# Shaping a minibinder for SixA, edit by edit

The target, phosphohistidine phosphatase SixA from Zetaproteobacteria: MRVYLVQHGLAKEKDQDAARPLSAQGREDVTRIAGFLGLFEKPRPARILHSGKLRAQQTAEMFSEAWGNIPVTQAAGLSPDDDLSIWADRLNAMDEDLLLIGHLPHLQRLAGLMLCADPGREVVRFRNGGVVCLERCDNGWSILWQLNPTLFYGEDK

The starting binder, 92 residues long: GREDRYKLEFQLTFDKDRHAKEGFRLARNLAYYYEKQHPEFKDIIKKYLKKLDSQKDLPSYQTVEDDGYDVEAELQDRGKGIVTFVFRVYRR

Computed backbone of the complex, before any changes:
Amino acid sequence: MRVYLVQHGLAKEKDQDAARPLSAQGREDVTRIAGFLGLFEKPRPARILHSGKLRAQQTAEMFSEAWGNIPVTQAAGLSPDDDLSIWADRLNAMDEDLLLIGHLPHLQRLAGLMLCADPGREVVRFRNGGVVCLERCDNGWSILWQLNPTLFYGEDK
Amino acid sequence: GREDRYKLEFQLTFDKDRHAKEGFRLARNLAYYYEKQHPEFKDIIKKYLKKLDSQKDLPSYQTVEDDGYDVEAELQDRGKGIVTFVFRVYRR
Repeated sequence: MRVYLVQHGLAKEKDQDAARPLSAQGREDVTRIAGFLGLFEKPRPARILHSGKLRAQQTAEMFSEAWGNIPVTQAAGLSPDDDLSIWADRLNAMDEDLLLIGHLPHLQRLAGLMLCADPGREVVRFRNGGVVCLERCDNGWSILWQLNPTLFYGEDK
Repeated sequence: GREDRYKLEFQLTFDKDRHAKEGFRLARNLAYYYEKQHPEFKDIIKKYLKKLDSQKDLPSYQTVEDDGYDVEAELQDRGKGIVTFVFRVYRR
């Protein structure tokens, strides 16, 4: 069982656009990482789920299109401050692969809970447009891999 | 610093104790993907890929140089068997 945890792509600031859609950089990041994964990993989540925020929905739609139109659905429990138990319980009980588009601090805390039973532990450091793949085995969850988008410049951010 | 002047970077985090083969395969595929996406770095990235073909595992630190470019590839320890592979291309 695999889950792909994705922090939405880089979004415009509120003073640029109140709805905070993906920025041009956010779209390039997601295009790049979804393109690589579509070619070499060929992920087949049964669904792509998002919080309903515009930036998360747009990110979900880009992954869906890149991977052959995987169904996209809004789901409760993926907002920045939602209760961790909603998705912790769902992921432990599910028997299909999923991709979740969410937000910080929720995703970081969810990963800490799933990997270490400690939502306060920063086991992985999420970045906008990055993908964390967790695998459920007989002895719990582990990081299969994490890939963050990279940009063509001399900045280390 | 030099780290602020790279032209291309990608990072890959994986569990080297449980998923070392997957990490190696993904790192190689990422380098190959970036070779195709960035023709200006093709020769230096090809040289790096050729060096990986003779290796079983990702080295903790490795550099390759060609025609005014450097590749620097490094495994950064995150603890508990988790590592981040950092691949960078610099212009000299």

The site combines a target strand, S142 to L147, with the tail that follows it and a helical patch containing F36, F40 and E41. The binder lays its first strand beside the target's and brings its first helix against the patch.

Every structure and outcome here is a computed prediction, with nothing measured in a laboratory. Each mutant is made from and compared with the best design so far, called the incumbent. Edits always refer to binder residues.

## 1. Y6V+N29E

Problem: Is Y6V+N29E a neutral change for predicted binding?

Solution: Yes, about neutral, so the incumbent stays. Loop residue Y6 rests against the target's Y153 and hydrogen-bonds to its E155 backbone; valine loses the bond and only grazes the ring. In the first helix, N29 meets target F36 and F40, while glutamate keeps just F40. New contacts, including a hydrogen bond from binder R78 to the target's V123 backbone, may compensate.

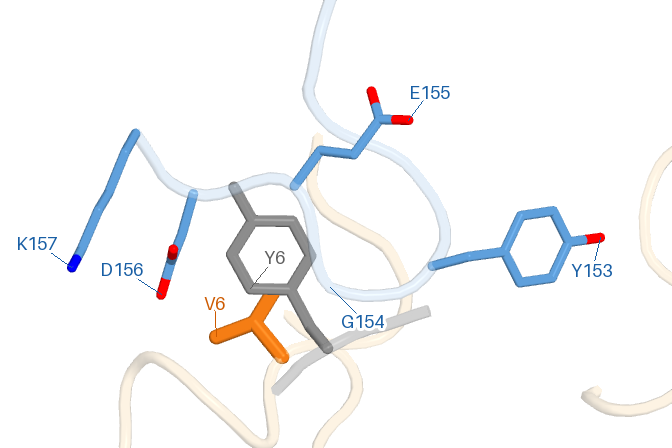
Y6V near target Y153 and E155, with the old side chain gray, the new one orange and target residues blue. Only one of the repeated predictions is pictured each time, with dashes for its possible hydrogen bonds; a bond that most other predictions lack is treated as absent in the text.

## 2. L8S+F41Y

Problem: What is the net effect of L8S+F41Y on predicted binding?

Solution: Essentially none, and neither edit is kept. L8, in the first strand, only brushes target F152, and serine is similarly loose beside Y153 and G154. Loop residue F41 leaves target F152 on becoming tyrosine, but binder Y33 picks up that ring, perhaps making up the difference.

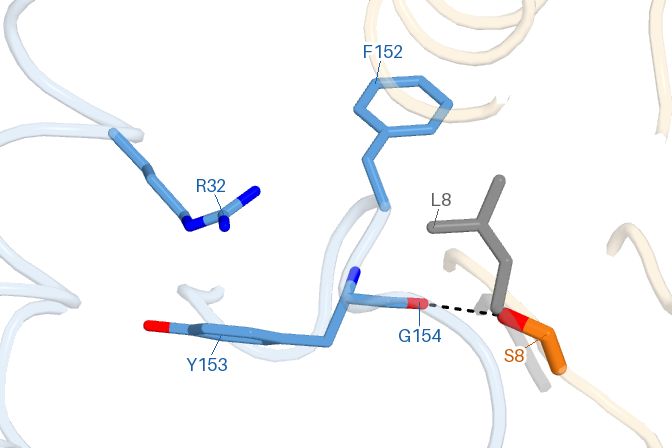
L8S beside target F152, Y153 and G154.

## 3. L8K+R18D

Problem: Pick the word for the predicted binding of L8K+R18D: stronger or weaker?

Solution: Weaker, so the incumbent stands. Lysine 8 reaches target G154 and E155, but the short aspartate at loop position 18 gives up most of arginine's contact with target S142. Binder N29 also loses target F36. Gains and losses are mixed, and the contacts do not single out a cause.

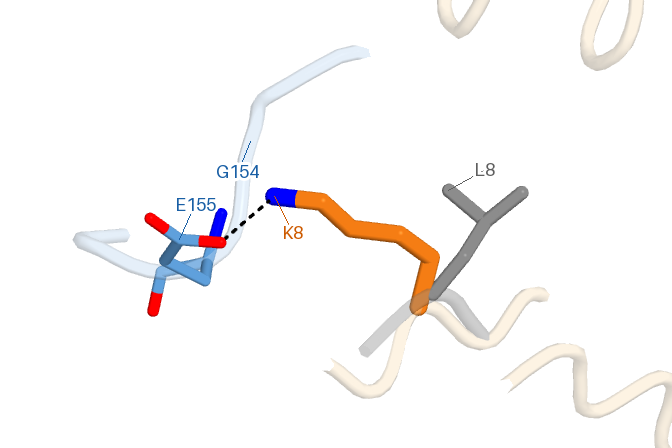
L8K near target G154 and E155, with the old binder laid onto the new pose.

## 4. E9R+H19R+Y33F

Problem: Say we introduce E9R+H19R+Y33F. Gain, loss or no real change in predicted binding?

Solution: A large loss, with no reliable placement of the binder, and the mutant is dropped. In the incumbent, strand residue E9 makes a backbone hydrogen bond to target T150. On the helix, H19 hydrogen-bonds to target S142 and rests on L144, while Y33 covers target F36 and F40. A long, charged arginine may fit histidine's niche poorly, but any of the edits could contribute.

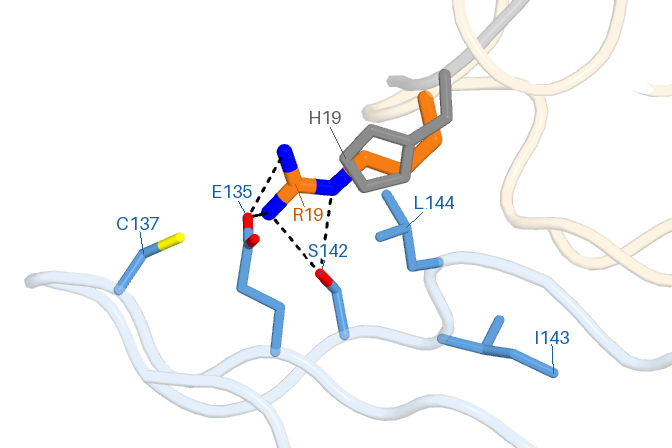
H19R among target E135, S142 and L144.

## 5. E3R+L8W

Problem: Is E3R+L8W neutral as far as modelled binding goes?

Solution: No, it is beneficial, and it becomes the incumbent. Loop position 3 has no lasting target contact either way. Tryptophan 8 replaces a glancing touch on target F152 by lying against G154, and binder K7 now pairs backbones with target E155. Binder L12 and D15 also gain target L147 and I143, respectively.

Glycine leaves its backbone exposed to a flat ring, which may help seat the tail. Lysine also reached G154, in a weaker mutant, so contact alone seems insufficient, and E3R may share the credit.

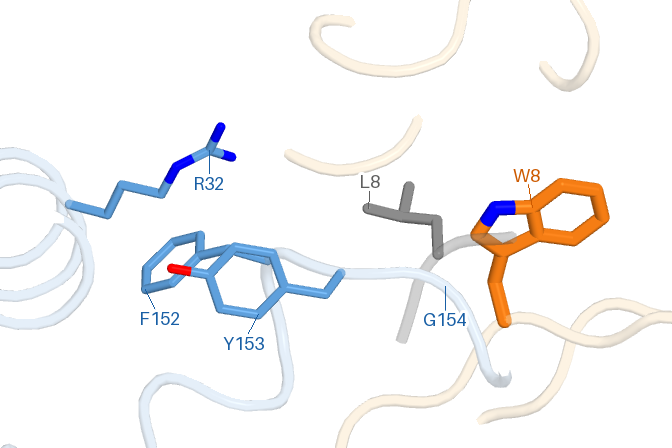
L8W beside target F152, Y153 and G154.

## 6. L12F+L26V

Problem: How does L12F+L26V change predicted binding on balance?

Solution: It gives a net loss and is set aside. Strand position 12 still meets target L147 as phenylalanine. Helix residue L26 spans target F36, E41 and W145, whereas the shorter valine reaches only W145. Binder L30 loses target L147, and K7's backbone bond to the tail disappears. Lost reach at 26, crowding at 12, or both could be responsible.

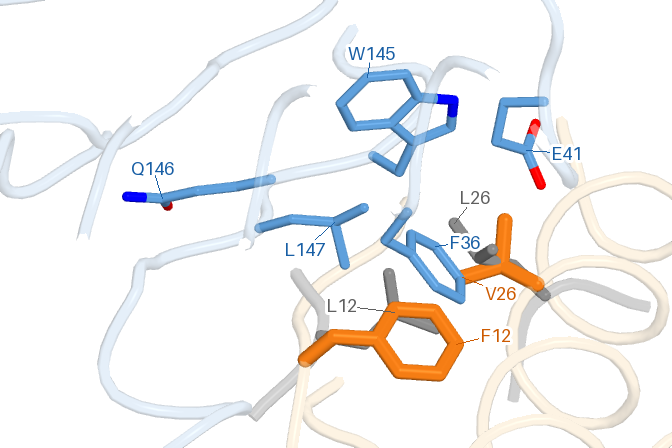
L26V and L12F near target F36, E41, W145 and L147.

## 7. T13I+F14L

Problem: Is T13I+F14L predicted to be a stronger or a weaker binder?

Solution: Much weaker, leaving the incumbent in place. Both edits lie in the first strand. T13 pairs backbones with target Q146; isoleucine touches target I143 but loses that bond. F14 lightly meets target I143 through W145, and leucine drifts clear. Binder K7 and W8 lose their hold on the tail too, suggesting that the whole strand has shifted.

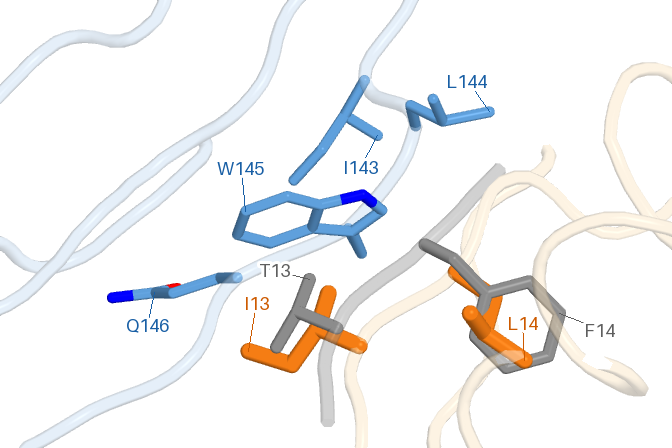
T13I and F14L along target I143 to Q146.

## 8. F14D+D15N+L26V

Problem: Suppose we build F14D+D15N+L26V. Does predicted binding rise, fall or hold?

Solution: It falls sharply, no trustworthy complex emerges, and the edits are discarded. In the incumbent, D15 lies against target S142 and I143, pairing backbones with the latter. Asparagine could in principle keep that bond. Trading F14's ring for a charge beside a hydrophobic stretch looks more disruptive, and L26V again shortens a helix contact, though neither is tested alone.

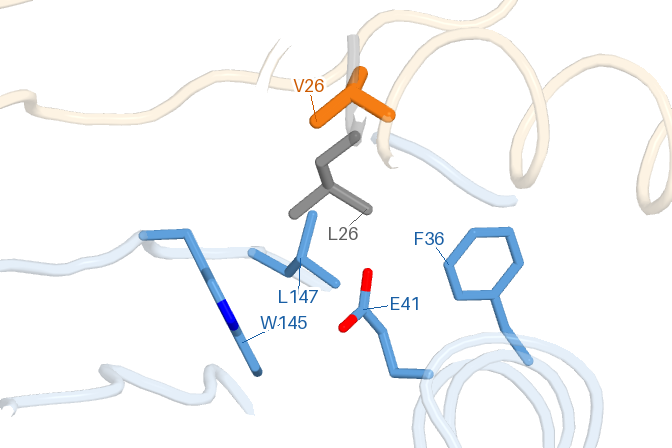
L26V near target F36, E41, W145 and L147.

## 9. K7R+L12R+R18H

Problem: Does K7R+L12R+R18H leave predicted binding unchanged?

Solution: No, it is strongly detrimental and is not kept. The binder's position becomes too uncertain to read new contacts. Beforehand, K7 meets target E155, L12 meets target L147, and R18 meets target S142. L12R is a plausible culprit because it puts a bulky, charged group at a hydrophobic contact, but its companions cannot be cleared.

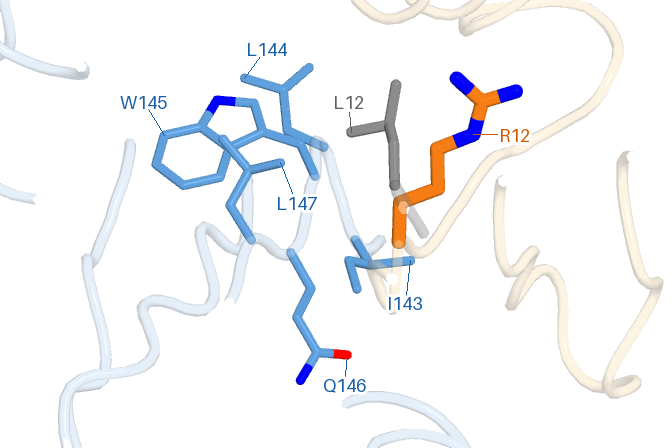
L12R near target W145 and L147, with the mutant laid onto the earlier design's pose.

## 10. Y34H+I82K

Problem: What net effect is expected from Y34H+I82K?

Solution: A large loss in predicted binding, so the incumbent remains. Helix position 34 gains contact: tyrosine skims target L151 and Y153, while histidine hydrogen-bonds to the L151 backbone and meets F152. In the fourth strand, however, I82 nestles against target V123 and I143, which lysine hardly reaches. Binder K7 and T13 both lose their backbone pairing. Weakening a hydrophobic anchor may outweigh the new hydrogen bond.

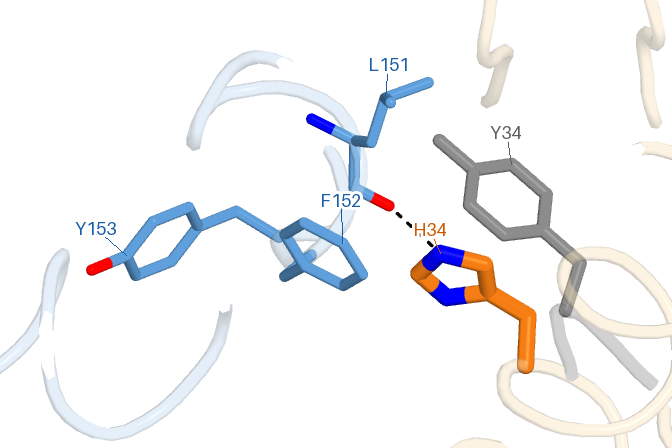
Y34H beside target L151, F152 and Y153.

## 11. Y33F+Q37E

Problem: Which describes the modelled binding of Y33F+Q37E: stronger or weaker?

Solution: Stronger, and this mutant becomes the incumbent. Helix position 37 stays clear of the target throughout. Removing the hydroxyl at 33 swaps contact with target F40 for L151, while keeping F36 and F152. A purely hydrophobic ring plausibly suits this cluster, although Q37E might help indirectly. Y33F also appeared in mutant 4, whose large loss may therefore stem from its other edits or the different background.

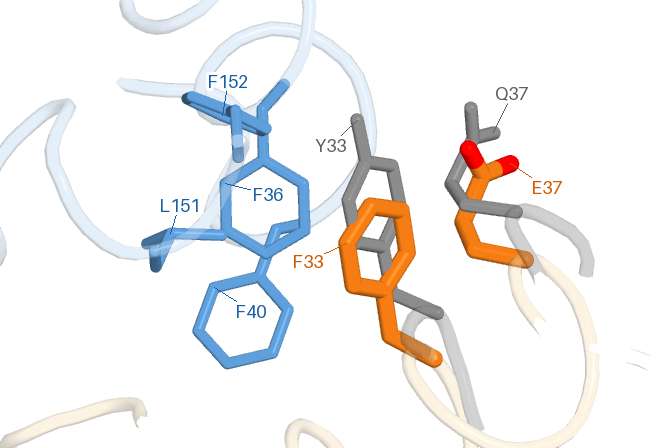
Y33F and Q37E near target F36, F40, L151 and F152.

## 12. F10I+L30S

Problem: Say we engineer F10I+L30S. Gain, loss or no real change in computed binding?

Solution: A large loss, and both edits are dropped. Strand position 10 actually sits closer against target L151 as isoleucine. But helix residue L30 covers target F36 and L147, which serine only grazes, and binder F33 loses target L151. A small polar side chain probably leaves this hydrophobic junction underfilled.

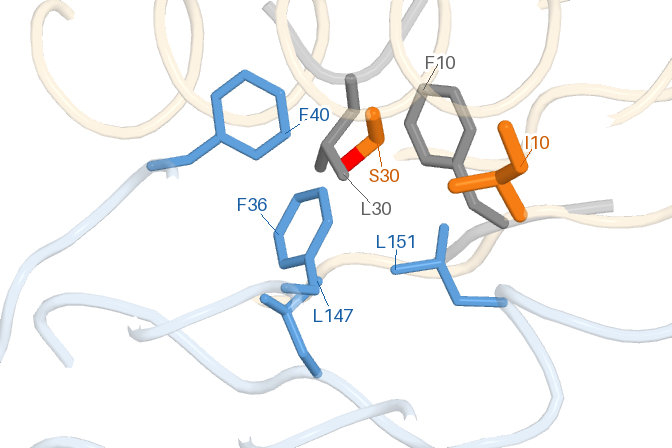
L30S and F10I among target F36, F40, L147 and L151.

## 13. Y6L+E9R

Problem: Is Y6L+E9R a neutral change in the prediction?

Solution: No, it is detrimental, and the incumbent stays. Position 6 moves from a faint touch on target D156 to firmer contact with E155. Position 9 leaves its slight contact with target T150 and L151 to form a salt bridge with E155. These apparent gains do not explain the decline, though E9R has now appeared in two weaker mutants.

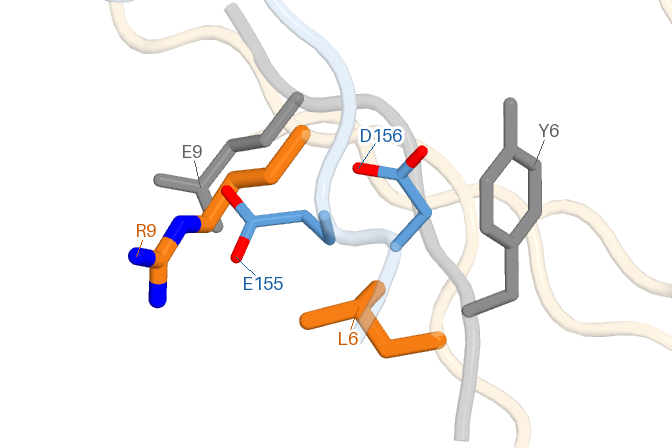
E9R and Y6L beside target E155 and D156.

## 14. K7L+L12V+E22N

Problem: What is the net effect on predicted binding of K7L+L12V+E22N?

Solution: A net gain, giving a new incumbent. Leucine 7 surrenders lysine's salt bridge with target E155 but preserves the backbone bond. Valine 12 releases target W145 and keeps L147; its compact, branched shape generally suits strands. On the helix, asparagine 22 retains target L144 while removing a negative charge close to target E41. Binder W8 also gains target F152. Reduced repulsion and a better strand fit are both plausible, and cannot be separated here.

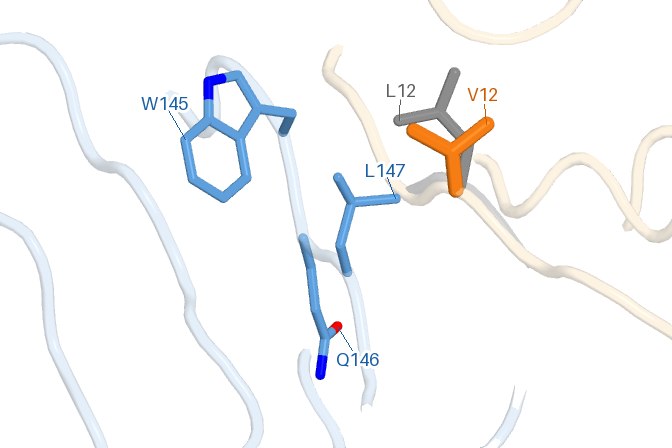
L12V beside target W145, Q146 and L147.

## 15. T13L+P59K+E65S

Problem: Pick the word for the expected binding of T13L+P59K+E65S: stronger or weaker?

Solution: Much weaker, so the edits are not adopted. Leucine 13 keeps threonine's contact with target I143 and its backbone bond to Q146, even adding contact with Q146. Loop position 59 and second-strand position 65 stay off the target. Binder Y6, D15 and F33 each lose a contact, but the size of the drop is not obvious from these changes. The distant edits might disturb the binder's fold.

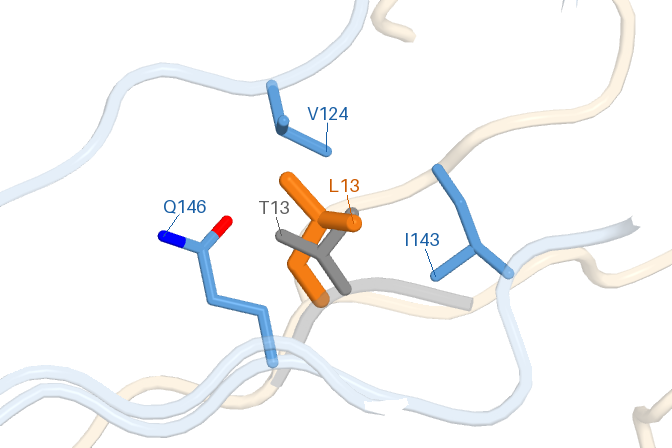
T13L near target V124, I143 and Q146.

## What this target wants

The best design is mutant 14, which carries E3R+K7L+L8W+L12V+E22N+Y33F+Q37E. It is predicted to bind far better than the start, with a confidently modelled interface.

Its sequence: GRRDRYLWEFQVTFDKDRHAKNGFRLARNLAYFYEKEHPEFKDIIKKYLKKLDSQKDLPSYQTVEDDGYDVEAELQDRGKGIVTFVFRVYRR

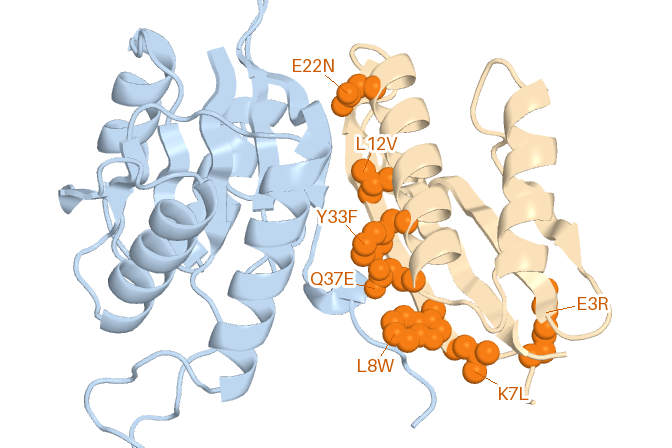
The whole final complex, with the target pale blue, the binder pale orange and side chains that differ from the start as orange spheres.

Because edits came in groups, preferences at single positions remain inferences. The predictions favor a binder strand held by backbone hydrogen bonds, from positions 7, 13 and 15 to target E155, Q146 and I143. Along it they favor a broad aromatic at 8 against target F152 to G154, a compact hydrophobic residue at 12 against target L147, threonine at 13 and phenylalanine at 14.

On the helix, they favor leucines at 26 and 30 and phenylalanine at 33, together covering target W145, F36, L151 and F152. Binder I82 adds hydrophobic contact with target V123 and I143. The favored polar arrangement has H19 hydrogen-bonded to target S142, Y34 bonded to the target's L151 backbone, and a neutral residue at 22 with R25 forming a salt bridge to target E41.

The predictions argue against charges at 12, 14 or 82, smaller side chains at 26 or 30, and larger hydrophobic ones at 12 or 13. They also give no reason to chase a salt bridge with target E155: a mutant that gains one fares worse, and a mutant that gives one up fares better.